A tyrosine on one of the target's helices sits among leucine, valine and isoleucine side chains, forming a greasy patch beside a set of strands and loops. The target is a DUF2118 domain-containing protein from Thermoprotei, and the binder is an 83-residue minibinder that reaches it with helices 1 and 3.

Target sequence: MGLTAKVREYLKDITNYYKGTTCYLVSTTSVETTLTVGNINSFEKVECIDIKNFISGGLLEKELVVCNERISKCILVLNGAKVDVVEVRGYEVLLHVDEALSVREGDVLAYIVTSKGELRKFKSVRSGYVILIEEVIDKPQGYMIYLADGEYVREVK

Starting binder: NEETEEERRERNRERFRGQVRFRIKQVALAFLESGDLDILRDFLKRLRELEESADLTEDQREVVGSLIERFQKFLDEVEEELQ

Structure prediction before any mutation:
Amino acid sequence: MGLTAKVREYLKDITNYYKGTTCYLVSTTSVETTLTVGNINSFEKVECIDIKNFISGGLLEKELVVCNERISKCILVLNGAKVDVVEVRGYEVLLHVDEALSVREGDVLAYIVTSKGELRKFKSVRSGYVILIEEVIDKPQGYMIYLADGEYVREVK
Amino acid sequence: NEETEEERRERNRERFRGQVRFRIKQVALAFLESGDLDILRDFLKRLRELEESADLTEDQREVVGSLIERFQKFLDEVEEELQ
Repeated sequence: MGLTAKVREYLKDITNYYKGTTCYLVSTTSVETTLTVGNINSFEKVECIDIKNFISGGLLEKELVVCNERISKCILVLNGAKVDVVEVRGYEVLLHVDEALSVREGDVLAYIVTSKGELRKFKSVRSGYVILIEEVIDKPQGYMIYLADGEYVREVK
Repeated sequence: NEETEEERRERNRERFRGQVRFRIKQVALAFLESGDLDILRDFLKRLRELEESADLTEDQREVVGSLIERFQKFLDEVEEELQ
């Protein structure tokens, strides 16, 4: 069991806690359409976890910007986007994706390490953009990954 | 502009560090899946080549150097575990 634990410890050691993702509400009365990295800070910041409060009936009810500095990417998510929530749980879950990334059906979202040390791939059943990753602490631990329909997503820059 | 030059440099440094860390994460997971040590060794070689690239700023070179030190230590520990 030493190898998987060493990889996990190393990953925690190098990637820890720099948040790096900032979320914004886009007001309909804001300056017009052209979003750039330079003007995103003029929008209202929200805690990224609060995005789930804007989802009703599987549809996003607010226009959002999600910026992930870890990968240097911002996305605009339009009001009305269909949002699917994918839950990944297991003995140990190692994320393969991050906010603002696009995924295609069949892409690996995470690896699940079983109690016997086996490595399993957890693949996406749909295409979309990751708009929020929520850590779940209760057992079995894991993540909720929020995927927005790509038709409602624009990459900024 | 509201951002000072020092704040811009720090933001750019952290962004670059995040980009390299994300690549390291992908490489470490690929190693975990395959068990192939050459994945790690090849990536370390690429990091060392990146550190010597003329295209990096001084800040970026410092970031890469620090990450190489940590990655080398990780690789040494993995090799010891597999001996």

Every structure and outcome here comes from prediction, with no binding measured. Each candidate is built on, and compared with, the parent sequence, meaning the best design so far.

## Candidate 1: Gly18Asp and Phe74Leu

Binder Gly18 in helix 1 grazes target Arg70, while Phe74 in helix 3 rests on target Val7 and Tyr10. The pair is expected to weaken binding. No reliable pose emerges; leucine may underfill the patch, but the aspartate could also be responsible.

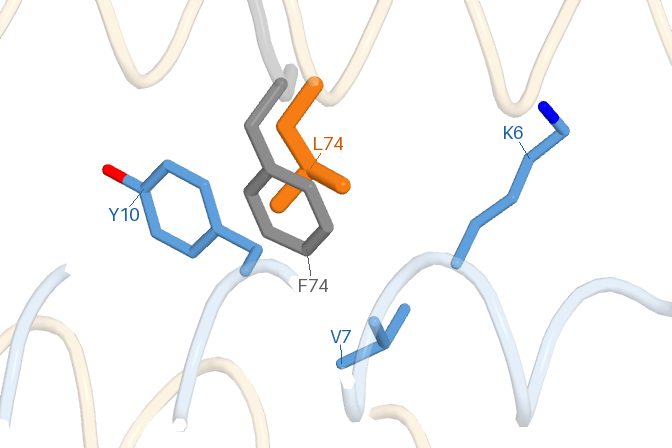
Phe74Leu near target Lys6, Val7 and Tyr10, with the old side chain gray, the new one orange and target residues blue. These views use one predicted model apiece and draw its polar contacts as dashes; the text counts only contacts that most of the models share.

## Candidate 2: Leu29Ala and Phe71Leu

Binder Leu29 nestles against target Leu11, Leu94, His96 and Tyr111, and Phe71 against target Tyr10. This candidate is predicted to fall far below the parent sequence. Its placement is uncertain, plausibly because both changes remove hydrophobic bulk.

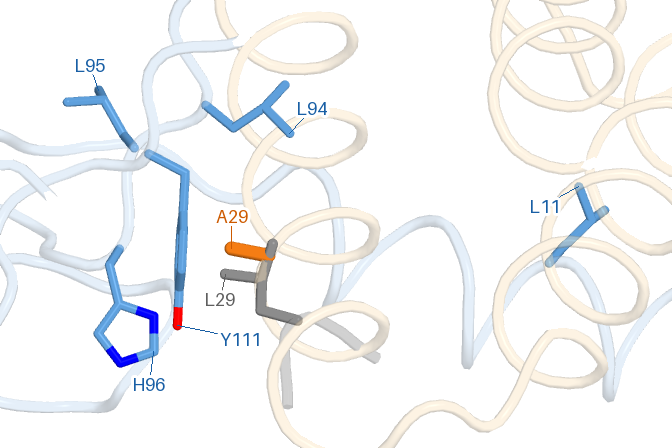
Leu29Ala near target Leu11, Leu94, His96 and Tyr111.

## Candidate 3: Phe74Trp and Glu77Asp

Binder Phe74 covers target Val7 and Tyr10, and Glu77 just reaches target Lys6. In the model, these changes likely disfavor complex formation. There is no trustworthy pose to inspect, though tryptophan may be too bulky here.

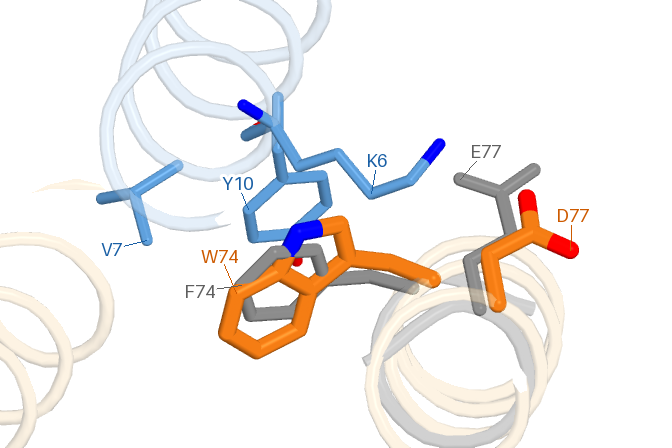
Phe74Trp and Glu77Asp overlaid on the earlier pose, near target Lys6, Val7 and Tyr10.

## Candidate 4: Phe31Asn and Glu33Gln

Binder Phe31 lies on target Leu3 and Val7. Glu33 hydrogen-bonds to target Tyr111 and forms a salt bridge with Lys121. The changes are expected to weaken binding sharply. The pose becomes unreliable; losing either the greasy ring or the charge could explain it.

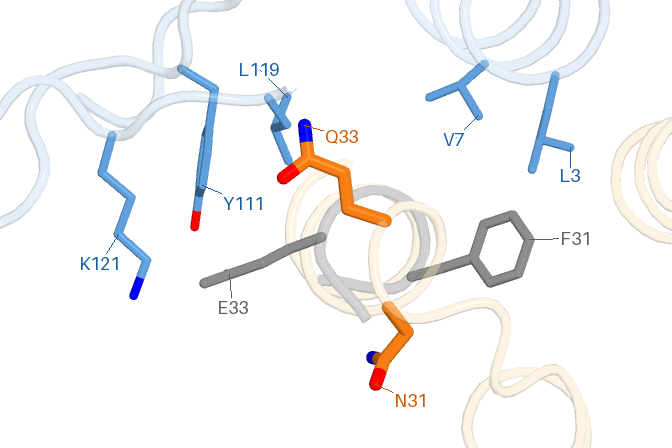
Phe31Asn and Glu33Gln overlaid on the earlier pose, near target Leu3, Val7, Tyr111 and Lys121.

## Candidate 5: Gln26Asn and Phe74Tyr

Binder Gln26 brushes target His96, and Phe74 sits on target Val7 and Tyr10. The predicted result is far poorer than the parent sequence. No convincing pose forms. The added hydroxyl may suit the patch badly, or asparagine may be too short.

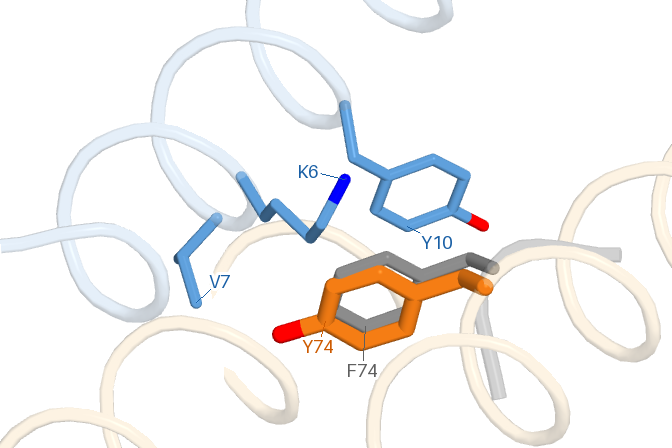
Phe74Tyr overlaid on the earlier pose, near target Lys6, Val7 and Tyr10.

## Candidate 6: Arg21Glu

Binder Arg21 in helix 1 hydrogen-bonds to the backbone of target Ile14. By prediction, Arg21Glu likely favors complex formation, and it is carried forward. Glutamate only skims target Ile14, Asn16 and Tyr17, while binder Gln26 gains a hydrogen bond to target His96. The benefit may therefore be indirect.

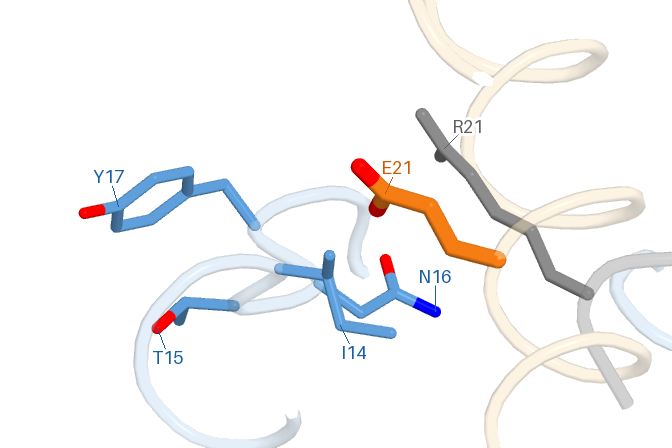
Arg21Glu near target Ile14, Asn16 and Tyr17.

## Candidate 7: Phe22Trp and Leu82Met

Binder Phe22 touches target Ile71 and Asp98, and Leu82, ending helix 3, touches target Leu3. The pair is expected to improve binding, and both stay. Tryptophan additionally reaches target Arg70 and Leu101 and hydrogen-bonds to Asp98, using a ring NH that phenylalanine lacks. That looks helpful, but Met82, still on Leu3, may contribute too.

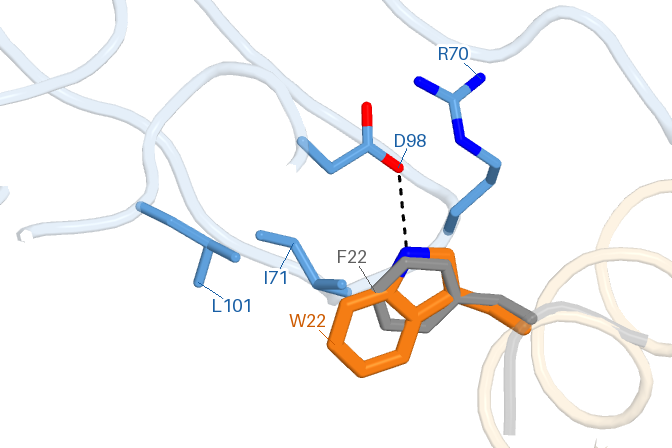
Phe22Trp near target Arg70, Ile71, Asp98 and Leu101.

## Candidate 8: Glu14Leu and Glu81Trp

Binder Glu14 leans on target Tyr18, and Glu81 on target Gly2, Leu3 and Lys6. This candidate is predicted to underperform the parent sequence. Both replacements keep those partners, but binder Met82 leaves Leu3. Tryptophan may crowd its neighbor, and it gives up a negative charge beside Lys6.

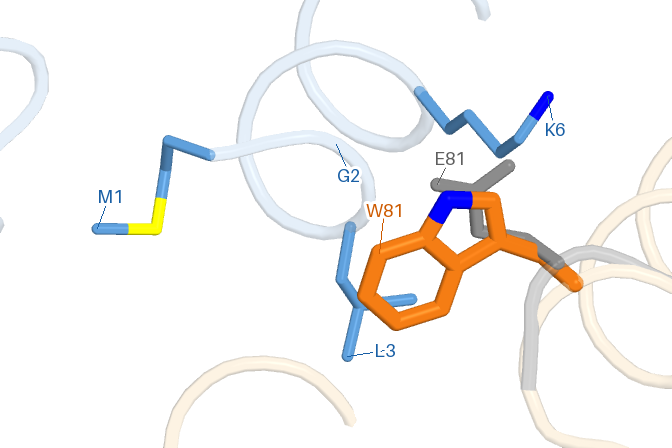
Glu81Trp near target Gly2, Leu3 and Lys6.

## Candidate 9: Phe31Met and Arg70Met

Binder Phe31 covers target Leu3 and Val7. Binder Arg70 holds target Asp13 through a salt bridge and a backbone hydrogen bond. In the model, the pair strongly disfavors complex formation. Met31 misses Val7, Met70 merely rests on Asp13 and Ile14, and binder Glu81 and Met82 slip off Leu3. Both lost packing and lost charge pairing are plausible causes.

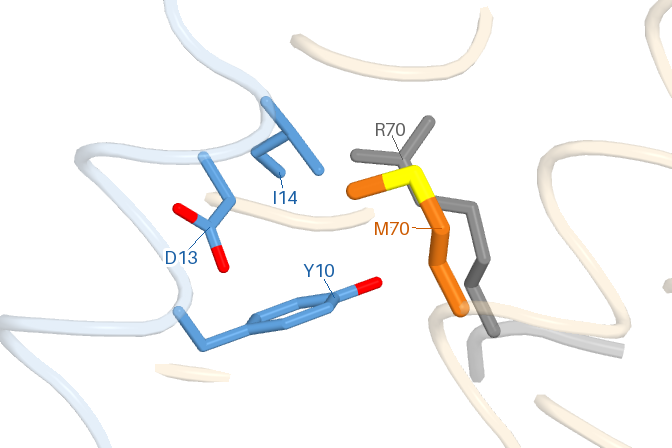
Arg70Met near target Tyr10, Asp13 and Ile14.

## Candidate 10: Gln26Asp

Binder Gln26 is in light contact with target His96. Gln26Asp is expected to weaken binding greatly. Aspartate still grazes His96, but binder Trp22 loses target Leu101 and its hydrogen bond to Asp98. Perhaps a shorter side chain, or a negative charge near Asp98, unsettles this region.

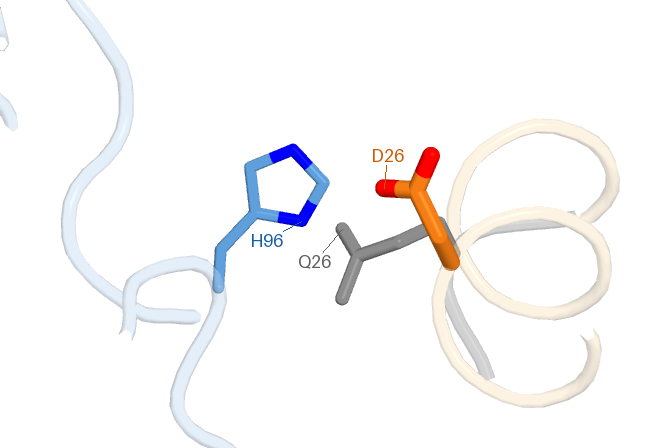
Gln26Asp beside target His96.

## Candidate 11: Lys25Glu and Glu81Tyr

Binder Lys25 lies along target Leu11 and hydrogen-bonds to the Leu95 backbone; Glu81 meets target Gly2, Leu3 and Lys6. This candidate is predicted to trail the parent sequence badly. Its pose is unresolved. Glutamate cannot donate lysine's hydrogen bond, though the tyrosine may also cost something.

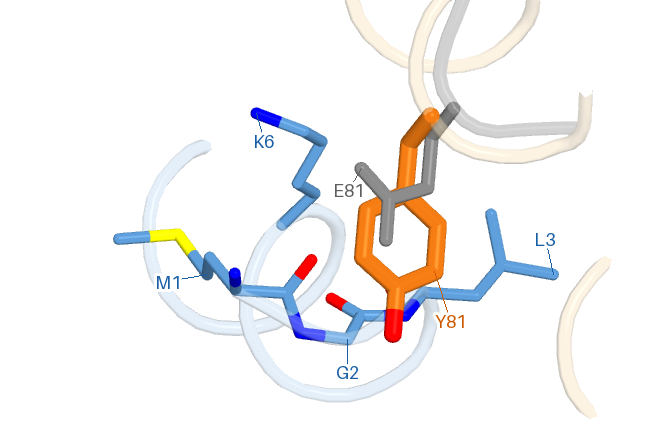
Glu81Tyr overlaid on the earlier pose, near target Gly2, Leu3 and Lys6.

## Candidate 12: Ile24Thr and Gly35Lys

Binder Ile24 contacts target Tyr10 and Ile14, while Gly35, in the loop after helix 1, has no lasting partner. The prediction is that these changes favor complex formation, so both are kept. Threonine preserves isoleucine's contacts, Lys35 reaches target Leu3, and binder Arg70 gains target Ile14. Lysine's long hydrocarbon stem may extend the packing, but neither change is tested alone.

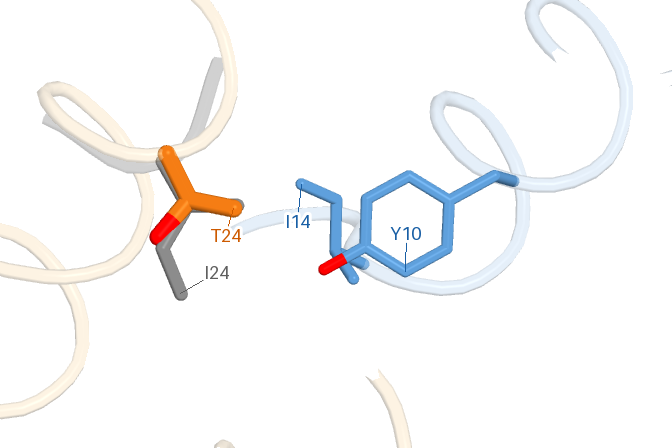
Ile24Thr near target Tyr10 and Ile14.

## Candidate 13: Gly18Ala and Glu21Arg

Binder Gly18 skims target Asn16 and Arg70, and Glu21 skims target Ile14, Thr15 and Asn16. The pair is expected to improve binding and enters the parent sequence. Ala18 settles on target Tyr18 and the restored Arg21 on Ile14, although binder Arg70 loses Ile14 and its hydrogen bond to the target Asp13 backbone. Alanine may add packing and steady the helix. Since removing Arg21 helped earlier, its value may depend on its neighbors.

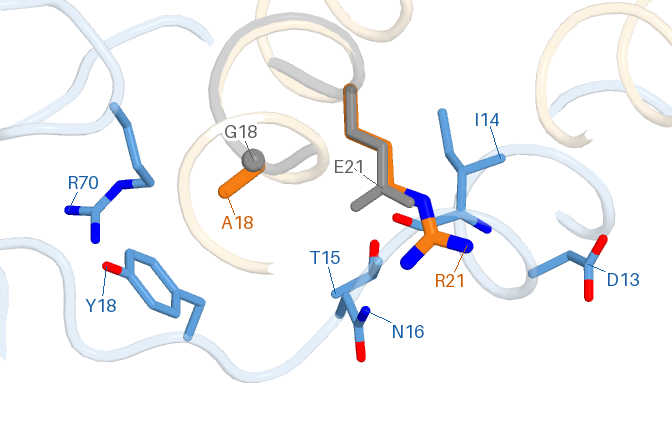
Gly18Ala and Glu21Arg near target Ile14, Asn16, Tyr18 and Arg70.

## Candidate 14: Leu32Phe

Binder Leu32 fits among target Thr4, Val7 and Leu119. With Leu32Phe, predicted binding drops far below that of the parent sequence. No dependable pose remains, suggesting the space is too tight for a rigid ring.

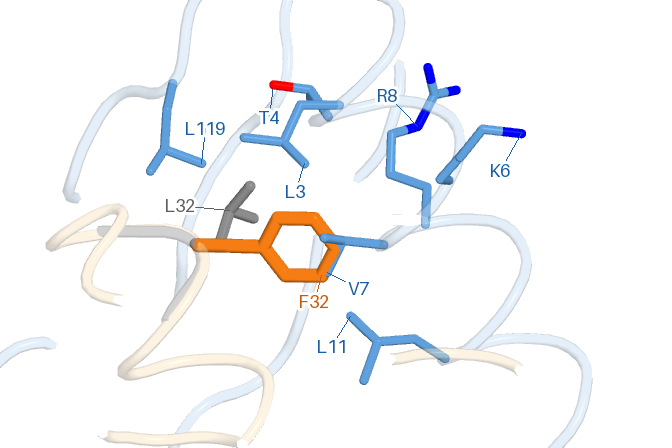
Leu32Phe overlaid on the earlier pose, near target Thr4, Val7 and Leu119.

## Candidate 15: Lys25Met

Binder Lys25 crosses target Leu11 to hydrogen-bond with the Leu95 backbone. In the model, Lys25Met heavily disfavors complex formation. Methionine touches Leu11 and Ile14 but makes no such bond, and binder Val78 loses target Leu3. Together with candidate 11, this suggests that lysine's amino tip matters.

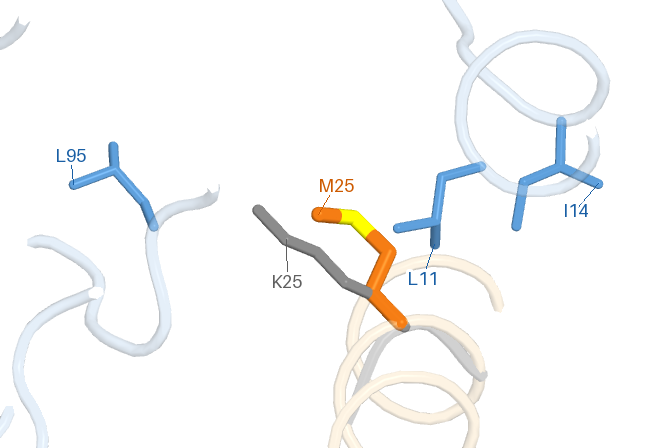
Lys25Met near target Leu11, Ile14 and Leu95.

## Candidate 16: Thr24Asn

Binder Thr24 rests on target Tyr10 and Ile14. Thr24Asn is expected to leave binding about as is, so threonine stays. Asparagine trades packing for a hydrogen bond to Tyr10. Binder Arg17 gains a bond to the target Ile14 backbone, while Trp22 loses its bond to target Asp98; such gains and losses may cancel.

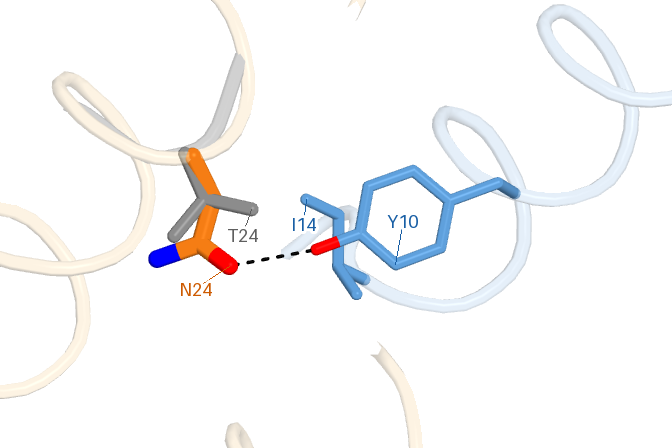
Thr24Asn near target Tyr10 and Ile14.

## Candidate 17: Glu81Asp

Binder Glu81 spans target Gly2, Leu3 and Lys6. Glu81Asp is predicted to underperform the parent sequence. Aspartate keeps the charge but touches only Lys6, so reach seems to matter. A new salt bridge from binder Arg15 to target Glu69 apparently does not compensate.

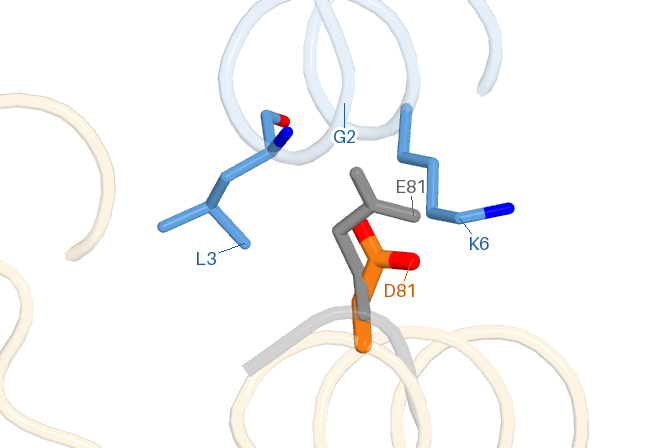
Glu81Asp near target Gly2, Leu3 and Lys6.

## What the target wants

The best design is candidate 13, which differs from the start by Gly18Ala, Phe22Trp, Ile24Thr, Gly35Lys and Leu82Met. It is predicted to bind far better, with a confidently modelled interface.

Final binder: NEETEEERRERNRERFRAQVRWRTKQVALAFLESKDLDILRDFLKRLRELEESADLTEDQREVVGSLIERFQKFLDEVEEEMQ

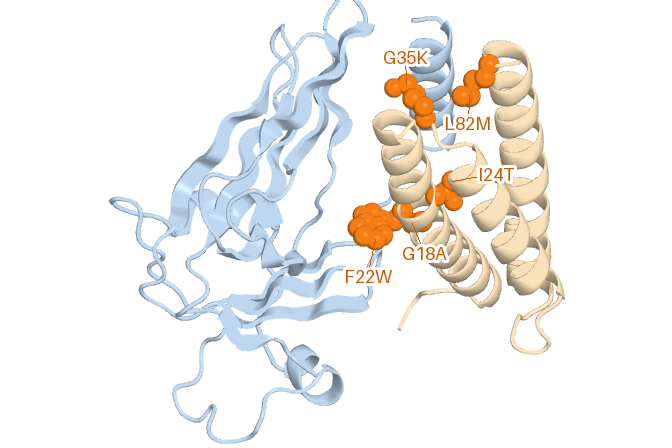
The final complex, with the target pale blue, the binder pale orange and side chains that differ from the start as orange spheres.

The predictions favor well-fitted hydrophobic side chains over target Leu3, Val7, Tyr10 and the adjoining strands: binder Phe31, Phe71, Phe74, Leu29 and Leu32. Only Leu32 is tested alone, so the evidence for the others is less direct.

Around that core, they favor Lys25 donating to the target's Leu95 backbone, neutral Gln26 beside His96 and a full-length Glu81 near Lys6. Paired changes also support binder Trp22 by target Asp98, Ala18 on Tyr18, Lys35 and Met82 on Leu3, and the salt bridges from Glu33 to Lys121 and Arg70 to Asp13. Binder position 24 tolerates small polar residues, while the preference at 21 is unsettled.

The predictions argue against a ring at binder position 32, aspartate at 26 or 81 and removing lysine's tip at 25, and more tentatively against aromatics at 81 or replacing Phe74.